User: The target is a lipid/polyisoprenoid-binding YceI-like domain-containing protein from Erythrobacteraceae, possibly just one domain of it: MSPRRRLSATLAALTAASLAWTSPLGAAVPSVRIVPESDLRFGTFMVFGSGSRTVSATGLVTDNSIVALEGNPTGPARFTVSYDRGNESNHILDIELDVVVSPVDRTVLGGVEGRLSAFQTDLSGAGAIVPGRPIRVRLRNCRNRVCSQSFSVGARLDVTRSYGGADLVIPIPVDAAVVSVIRQTR

The starting design is a 66-residue minibinder: MTLRELFDLFSGPPDEDAAGNRVRMPDSPDENIRFIEAALPLAKPEERPLFERALAEFRAERAAAQ

In silico complex, binder last:
């Protein structure tokens, strides 16, 4: 008469690892890509009804009808756009890219709604961003296989709260396409 | 004491793993009223009208709910 005890509950927490960046895309053919370096961060704040916070492309913060809470950083989103020539050329290249920030839908989580607007960038000659409108980026005198430029994106977040609170995550969708690749002679 | 420290006493600690943007308020009108009443002495002069308006609105909401 031996008592037996079986543990019947197994909790298998299956976590599928996200696909990491794979680097074989640059092996044979040219490619362009955007790497997000930092998220757009509005920090932590209270809003009792409606309010806004703007984070500029240079990191300047402007508030309306919110109360900032310290402890979480603010800052623009940061991206690196890269052209990888693959095996196509050993010339010095002049490359023109179009960078596009796509329209961002409103985000609703619980009783909190957030909307982004007034997008801005530190890309030369651009300043204000119109979502969906290309911004021309020129990579000049590219000698290496990979040629890159980093830039920041700021925006205004308008928030409306009817109840509770939320941690809003609002990604900035950025894409790039090649417009021209011109090899320098000599 | 900071407004953040006071808020954490009323609302509990934030999710420190979130990388996103955080909009924080206590959940109920009664909790918001108690928070704002305690926060007013800590408010900057430019923040005070915002707190006072919110306090009046939460008090009205509580009164309507009986």
């Amino acid at each position: 008469m031996s008592p037996r005890r079986r543990l019947s509950a197994t909790l298998a927490a299956l976590t599928a690892a996200s696909l990491a960046w794979t680097s074989p895309l640059g092996a044979a053919v040219p490619s362009v890509r955007i790497v997000p370096e930092s998220d757009l961060r509005f920090g932590t704040f209270m809003v009792f009804g409606s309010g806004s916070r703007t984070v500029s492309a240079t990191g300047l913060v402007t508030d309306n009808s919110i109360v900032a809470l310290e402890g979480n950083p603010t800052g623009p989103a940061r991206f690196t756009v890269s052209y990888d020539r693959g095996n196509e050329s050993n010339h010095i290249l002049d490359i023109e890219l179009d960078v596009v920030v796509s329209p961002v839908d409103r985000t609703v989580l619980g009783g909190v709604e957030g909307r982004l607007s007034a997008f801005q960038t530190d890309l030369s000659g651009a300043g204000a961003i119109v979502p969906g409108r290309p911004i021309r980026v020129r990579l000049r005198n590219c000698r290496n296989r990979v040629c890159s430029q980093s830039f920041s994106v700021g925006a205004r977040l308008d928030v409306t709260r009817s109840y509770g609170g939320a941690d809003l995550v609002i990604p900035i969708p950025v894409d790039a396409a090649v417009v021209s690749v011109i090899r320098q002679t000599r | 004491m900071t407004l953040r420290e006071l808020f954490d006493l009323f609302s509990g600690p934030p999710d420190e793993d979130a990388a996103g943007n955080r909009v924080r308020m206590p959940d109920s009108p009664d909790e918001n009223i108690r928070f704002i009443e305690a926060a007013l002495p800590l408010a900057k002069p430019e923040e005070r009208p915002l707190f006072e308006r919110a306090l009046a609105e939460f008090r009205a909401e509580r009164a309507a709910a009986q």

Where do they meet?

Model: Binder residues 21 to 24 form backbone hydrogen bonds with the target's Gly43, Phe45, Ala166 and Leu168. The binder's helices cover a hydrophobic patch made of target Met46, Phe48, Val67 and Leu69. All structures here are modelled, and every statement about binding is a prediction drawn from them, not a measurement.

User: What happens if binder Val23 goes to Tyr and Asp27 to Leu?

Model: Computed binding stays about level, so neither is kept. Val23, on the strand, nestles against target Phe45, Val112 and Val159 and hydrogen-bonds to Ala166. The larger Tyr meets Leu109 and Gly110 instead, and the binder shifts. Loop position 27 only grazes the target either way.

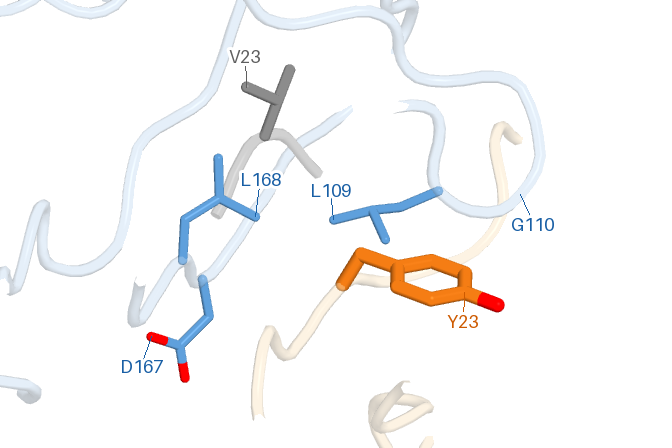
Val23 to Tyr near target Leu109 and Gly110, with the old binder overlaid on the new pose, the old side chain gray, the new one orange and target residues blue. In every panel, a dashed line is a polar contact in that particular model; the text goes by what most predictions agree on, which may be fewer bonds.

User: And Phe35 to Lys, in the second helix?

Model: The predicted effect is negative. Phe35 rests on target Met46, and with Lys no reliable binding arrangement emerges. A charged side chain probably makes a poor cover for that nonpolar surface.

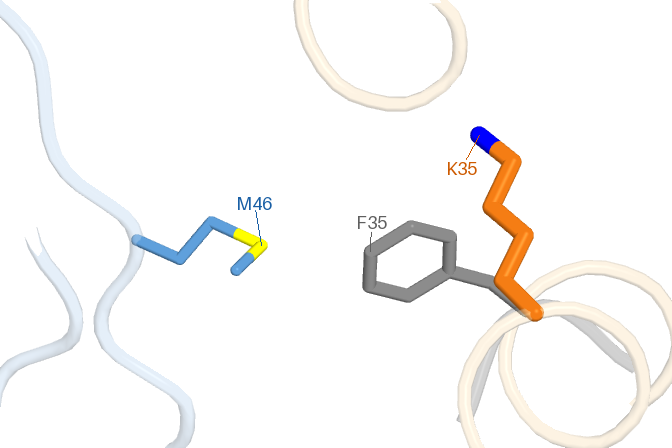
Phe35 to Lys beside target Met46, overlaid on the earlier pose.

User: What about Asn21 to Gly with Met25 to Phe?

Model: Predicted binding is essentially unchanged, and the starting design stays. Gly21 gives up Asn's contacts with target Phe42 but keeps the backbone bond to Leu168. In the following loop, Phe25 retains Met's partners, target Met46, Phe48 and Arg161, and adds Val47. The two changes may offset each other, or both may matter little.

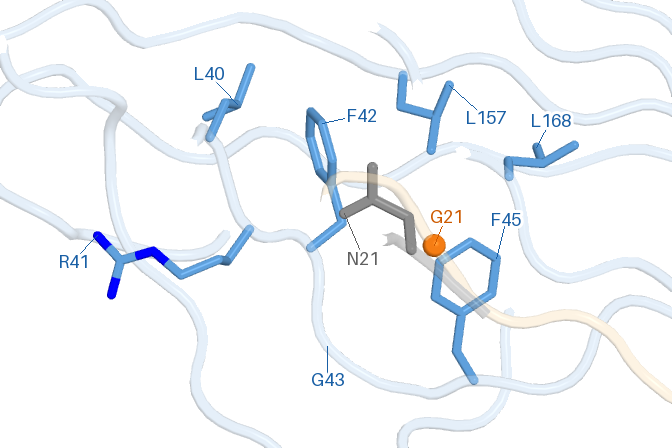
Asn21 to Gly near target Phe42 and Leu168.

User: How does Leu3 to Phe fare in the first helix?

Model: Computed binding goes down sharply. Leu3 touches target Leu69, whereas the mutant cannot be placed with any certainty. Both side chains are hydrophobic, so the ring's bulk or shape may be the trouble.

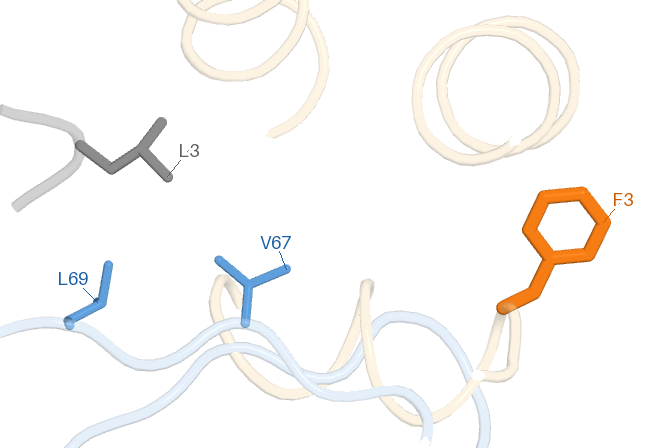
Leu3 to Phe near target Val67 and Leu69, overlaid on the earlier pose.

User: Suppose two loop alanines change, Ala18 to Val and Ala43 to Val.

Model: Computed binding goes up, making this the best design so far. Val18 lies against target Asp167, as Ala did, while position 43 has no lasting contact before or after. Nearby, binder Val23 and Met25 gain contacts with target Gly165 and Gly164, though some others lapse. Branched Val might steady a loop, but neither replacement can be credited alone.

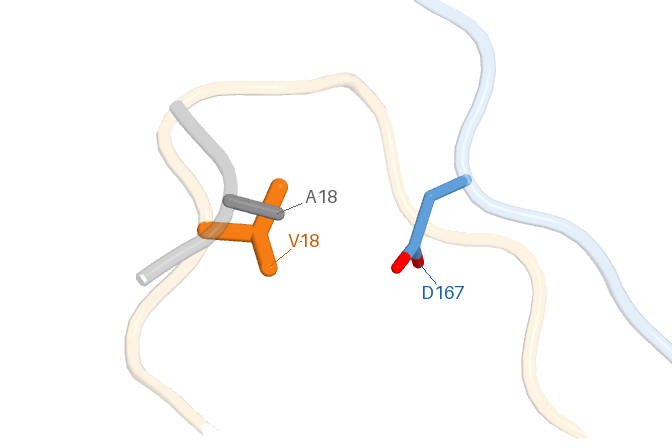
Ala18 to Val beside target Asp167.

User: With those valines in place, what do Leu50 to Ile and Ala54 to Arg do?

Model: The predicted effect is strongly negative. Both sit in the third helix against target Phe48, with Leu50 also reaching Ser65, and the mutant has no dependable placement. Arg may crowd a spot sized for Ala, or Ile's different branching may fit poorly.

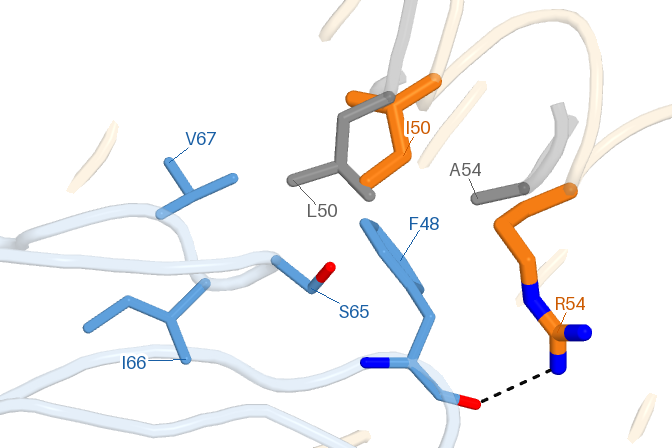
Leu50 to Ile and Ala54 to Arg near target Phe48 and Ser65.

User: And Phe35 to Glu together with Leu50 to Asn?

Model: Computed binding drops a long way. Hydrophobic side chains covering target Met46 and Phe48 become polar, and the modelled complex turns uncertain. That fits the result for Lys35, although the blame here cannot be divided.

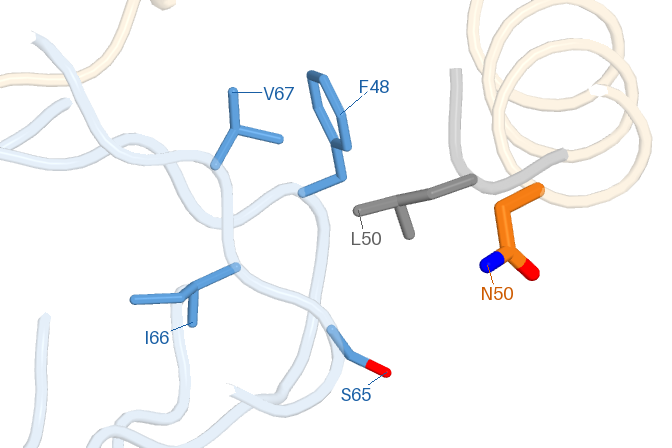
Leu50 to Asn near target Phe48 and Ser65, overlaid on the earlier pose.

User: What of Val23 to Ile plus Ile36 to Val?

Model: The predicted effect is large and negative. Ile23 keeps target Phe45 and the bond to Ala166, trading Val112 and Gly165 for Val159 and Leu168. In the second helix, the shorter Val36 hardly reaches target Phe48, which Ile36 covers. That thinner packing is a plausible cause, but it is not isolated.

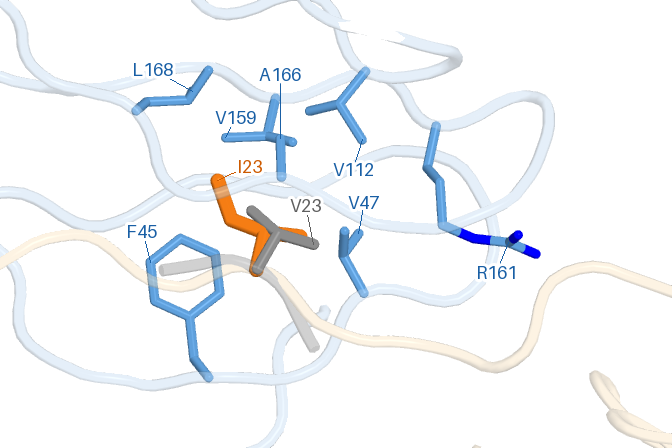
Val23 to Ile among target Phe45, Val112, Val159 and Leu168.

User: How about Leu9 to Ala with Asn21 to Gly?

Model: The predicted effect is positive, and both join the best design so far. Position 9, in the first helix, stays off the interface. Gly21 sheds Asn's side-chain contacts with target Phe42 and Leu168 but keeps the backbone bond to Leu168. The preceding loop now engages: binder Asp17 meets target Pro73, Ala19 meets Asp39, and Gly20 hydrogen-bonds to Leu40's backbone.

Removing a side chain may let that loop settle closer. Still, Gly21 brings no net predicted gain alongside Phe25, so the credit belongs to this pair.

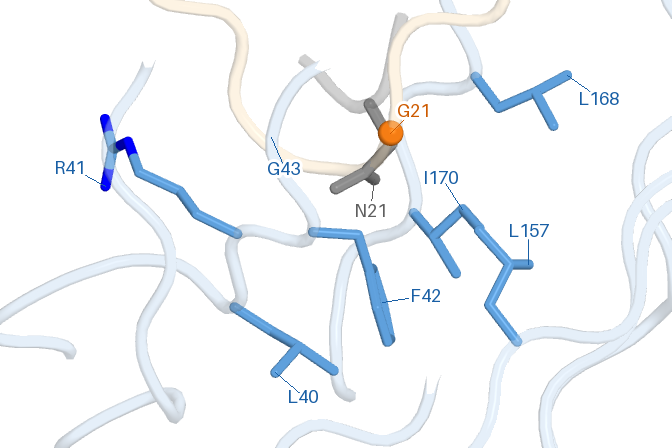
Asn21 to Gly near target Leu40, Phe42 and Leu168.

User: From there, what if Arg22 goes to Tyr and Phe51 to Leu?

Model: Computed binding goes down steeply. On the strand, Tyr22 preserves the backbone bonds to target Gly43 and Phe45 but cannot form Arg's salt bridge with Asp167. In the third helix, Leu51 still touches target Phe48 but loses Val67. Either loss could contribute.

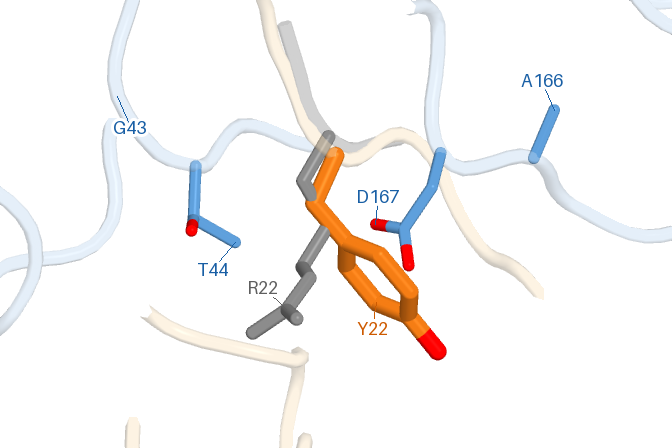
Arg22 to Tyr beside target Thr44 and Asp167.

User: And Gly21 to Asn, paired with Met25 to Ser?

Model: This mutant has a strongly negative predicted effect. Met25 spans target Met46, Phe48, Arg161 and Gly164, while little Ser merely brushes Tyr163 and Gly164. Asn21 bonds to target Val169 in place of Leu168. The binder shifts, and its loop at 17 to 20 loses its recent contacts. Both replacements could be responsible.

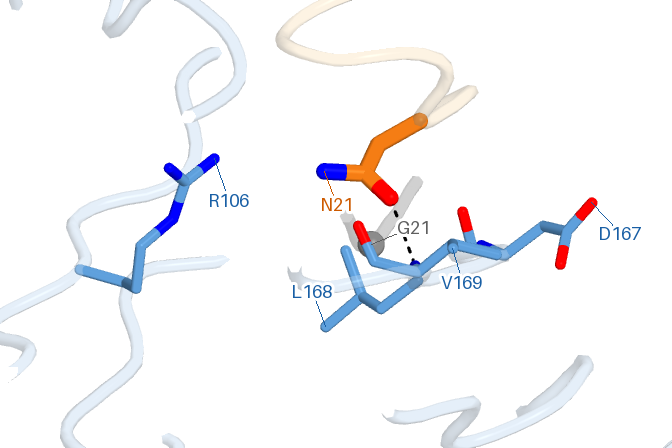
Gly21 to Asn near target Leu168 and Val169, with the old binder overlaid on the new pose.

User: What does Gly21 to Leu do by itself?

Model: Computed binding falls heavily. Leu21 keeps the backbone bond and adds hydrophobic contacts with target Phe45, Leu157 and Leu168. Yet the preceding loop loses its hold on target Asp39, Leu40 and Pro73, just as with Asn21. A side chain here seems to keep that loop from seating, at a cost the extra packing does not repay.

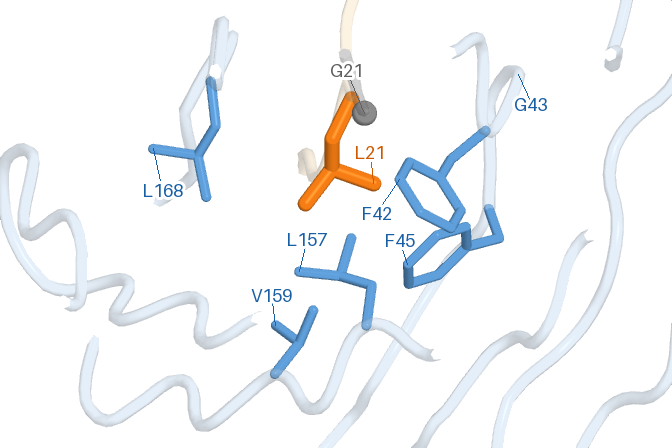
Gly21 to Leu among target Phe45, Leu157 and Leu168.

User: What about Ala19 to Glu with Phe58 to Tyr?

Model: Computed binding goes down. Ala19 sits against target Asp39, so Glu brings two negative charges together. In the third helix, Tyr58 swaps Phe's contact with target Phe48 for a hydrogen bond to Arg161. Repulsion, lost packing or both could explain the decline.

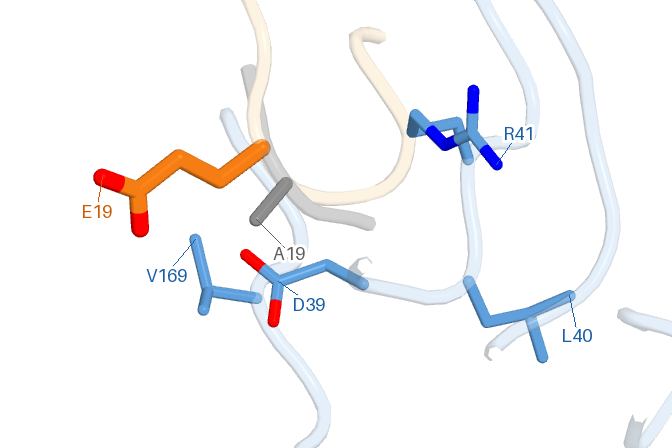
Ala19 to Glu near target Asp39 and Arg41.

User: How does the first helix take Phe7 to Tyr?

Model: The predicted effect is negative. Phe7 touches target Met46 and Leu69, but Tyr keeps only Leu69. The added hydroxyl may suit this hydrophobic patch poorly, displacing the ring from Met46.

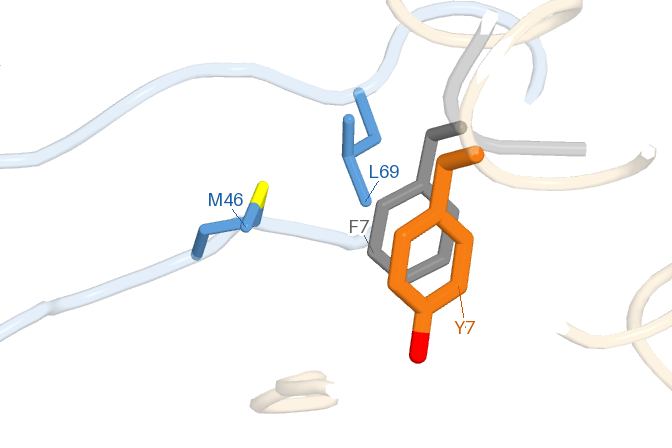
Phe7 to Tyr beside target Met46 and Leu69.

User: And Arg22 to Tyr alone?

Model: Computed binding goes down, though less than when Leu51 accompanies it. Tyr22 keeps the backbone bonds and reaches target Asn72, but its salt bridge to Asp167 is gone, and one from binder Arg24 apparently does not compensate. The comparison suggests that Arg22 and Phe51 each contribute.

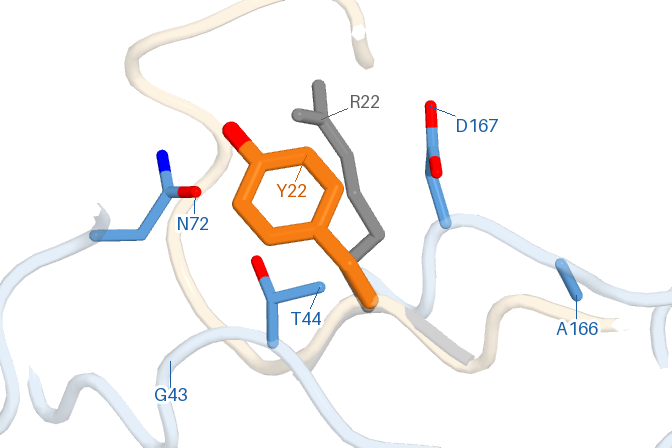
Arg22 to Tyr near target Thr44, Asn72 and Asp167.

User: What happens with Phe7 to Leu?

Model: Computed binding goes up, and the replacement is kept. Leu7 holds on to target Met46 and releases Leu69, the reverse of Tyr7. Binder Arg24 now touches target Leu69, while Arg4 moves from it to Glu70. Met46 may be the more valuable partner for position 7, though the contacts do not fully explain why Leu outperforms Phe.

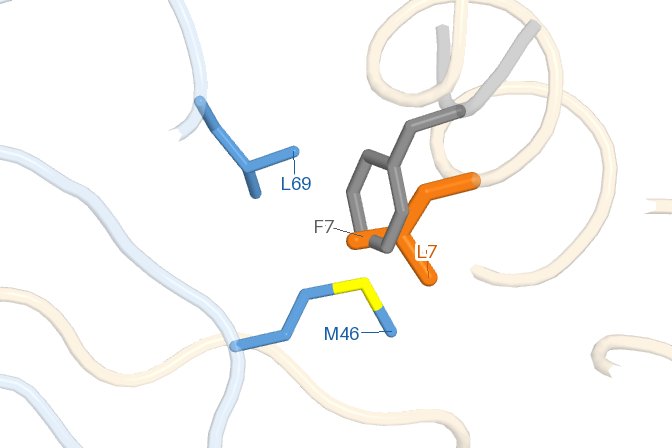
Phe7 to Leu beside target Met46 and Leu69.

User: Which design is best overall?

Model: The one combining Phe7 to Leu, Leu9 to Ala, Ala18 to Val, Asn21 to Gly and Ala43 to Val. Its predicted binding is far better than the start's, and its interface is modelled with confidence.

Its sequence is: MTLRELLDAFSGPPDEDVAGGRVRMPDSPDENIRFIEAALPLVKPEERPLFERALAEFRAERAAAQ

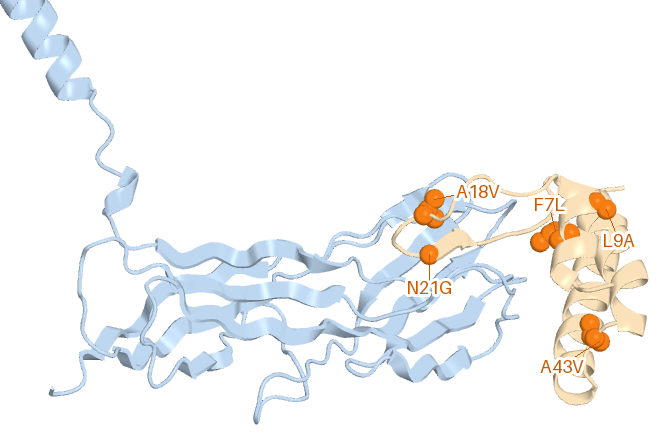
The final complex, with the target pale blue, the binder pale orange and side chains that differ from the start as orange spheres.

User: So what does this target want from a binder?

Model: The predictions favor backbone pairing with target Gly43, Phe45, Ala166 and Leu168. Along that binder strand, they favor Gly21, which seems to let the preceding loop seat, Arg22 opposite target Asp167, and compact Val23 against Phe45.

They also favor well-fitted hydrophobic cover for target Met46 and Phe48. Binder Leu7 and Phe35 meet Met46, Met25 spans both, and Ile36, Leu50, Phe51, Ala54 and Phe58 surround Phe48. Several of these are only ever changed in pairs, so their individual importance is less certain.

The predictions argue against charged or polar groups on that patch, trimming the side chains around Phe48, a ring at binder position 3, a bulky residue at 21 and, more tentatively, an acidic one facing target Asp39.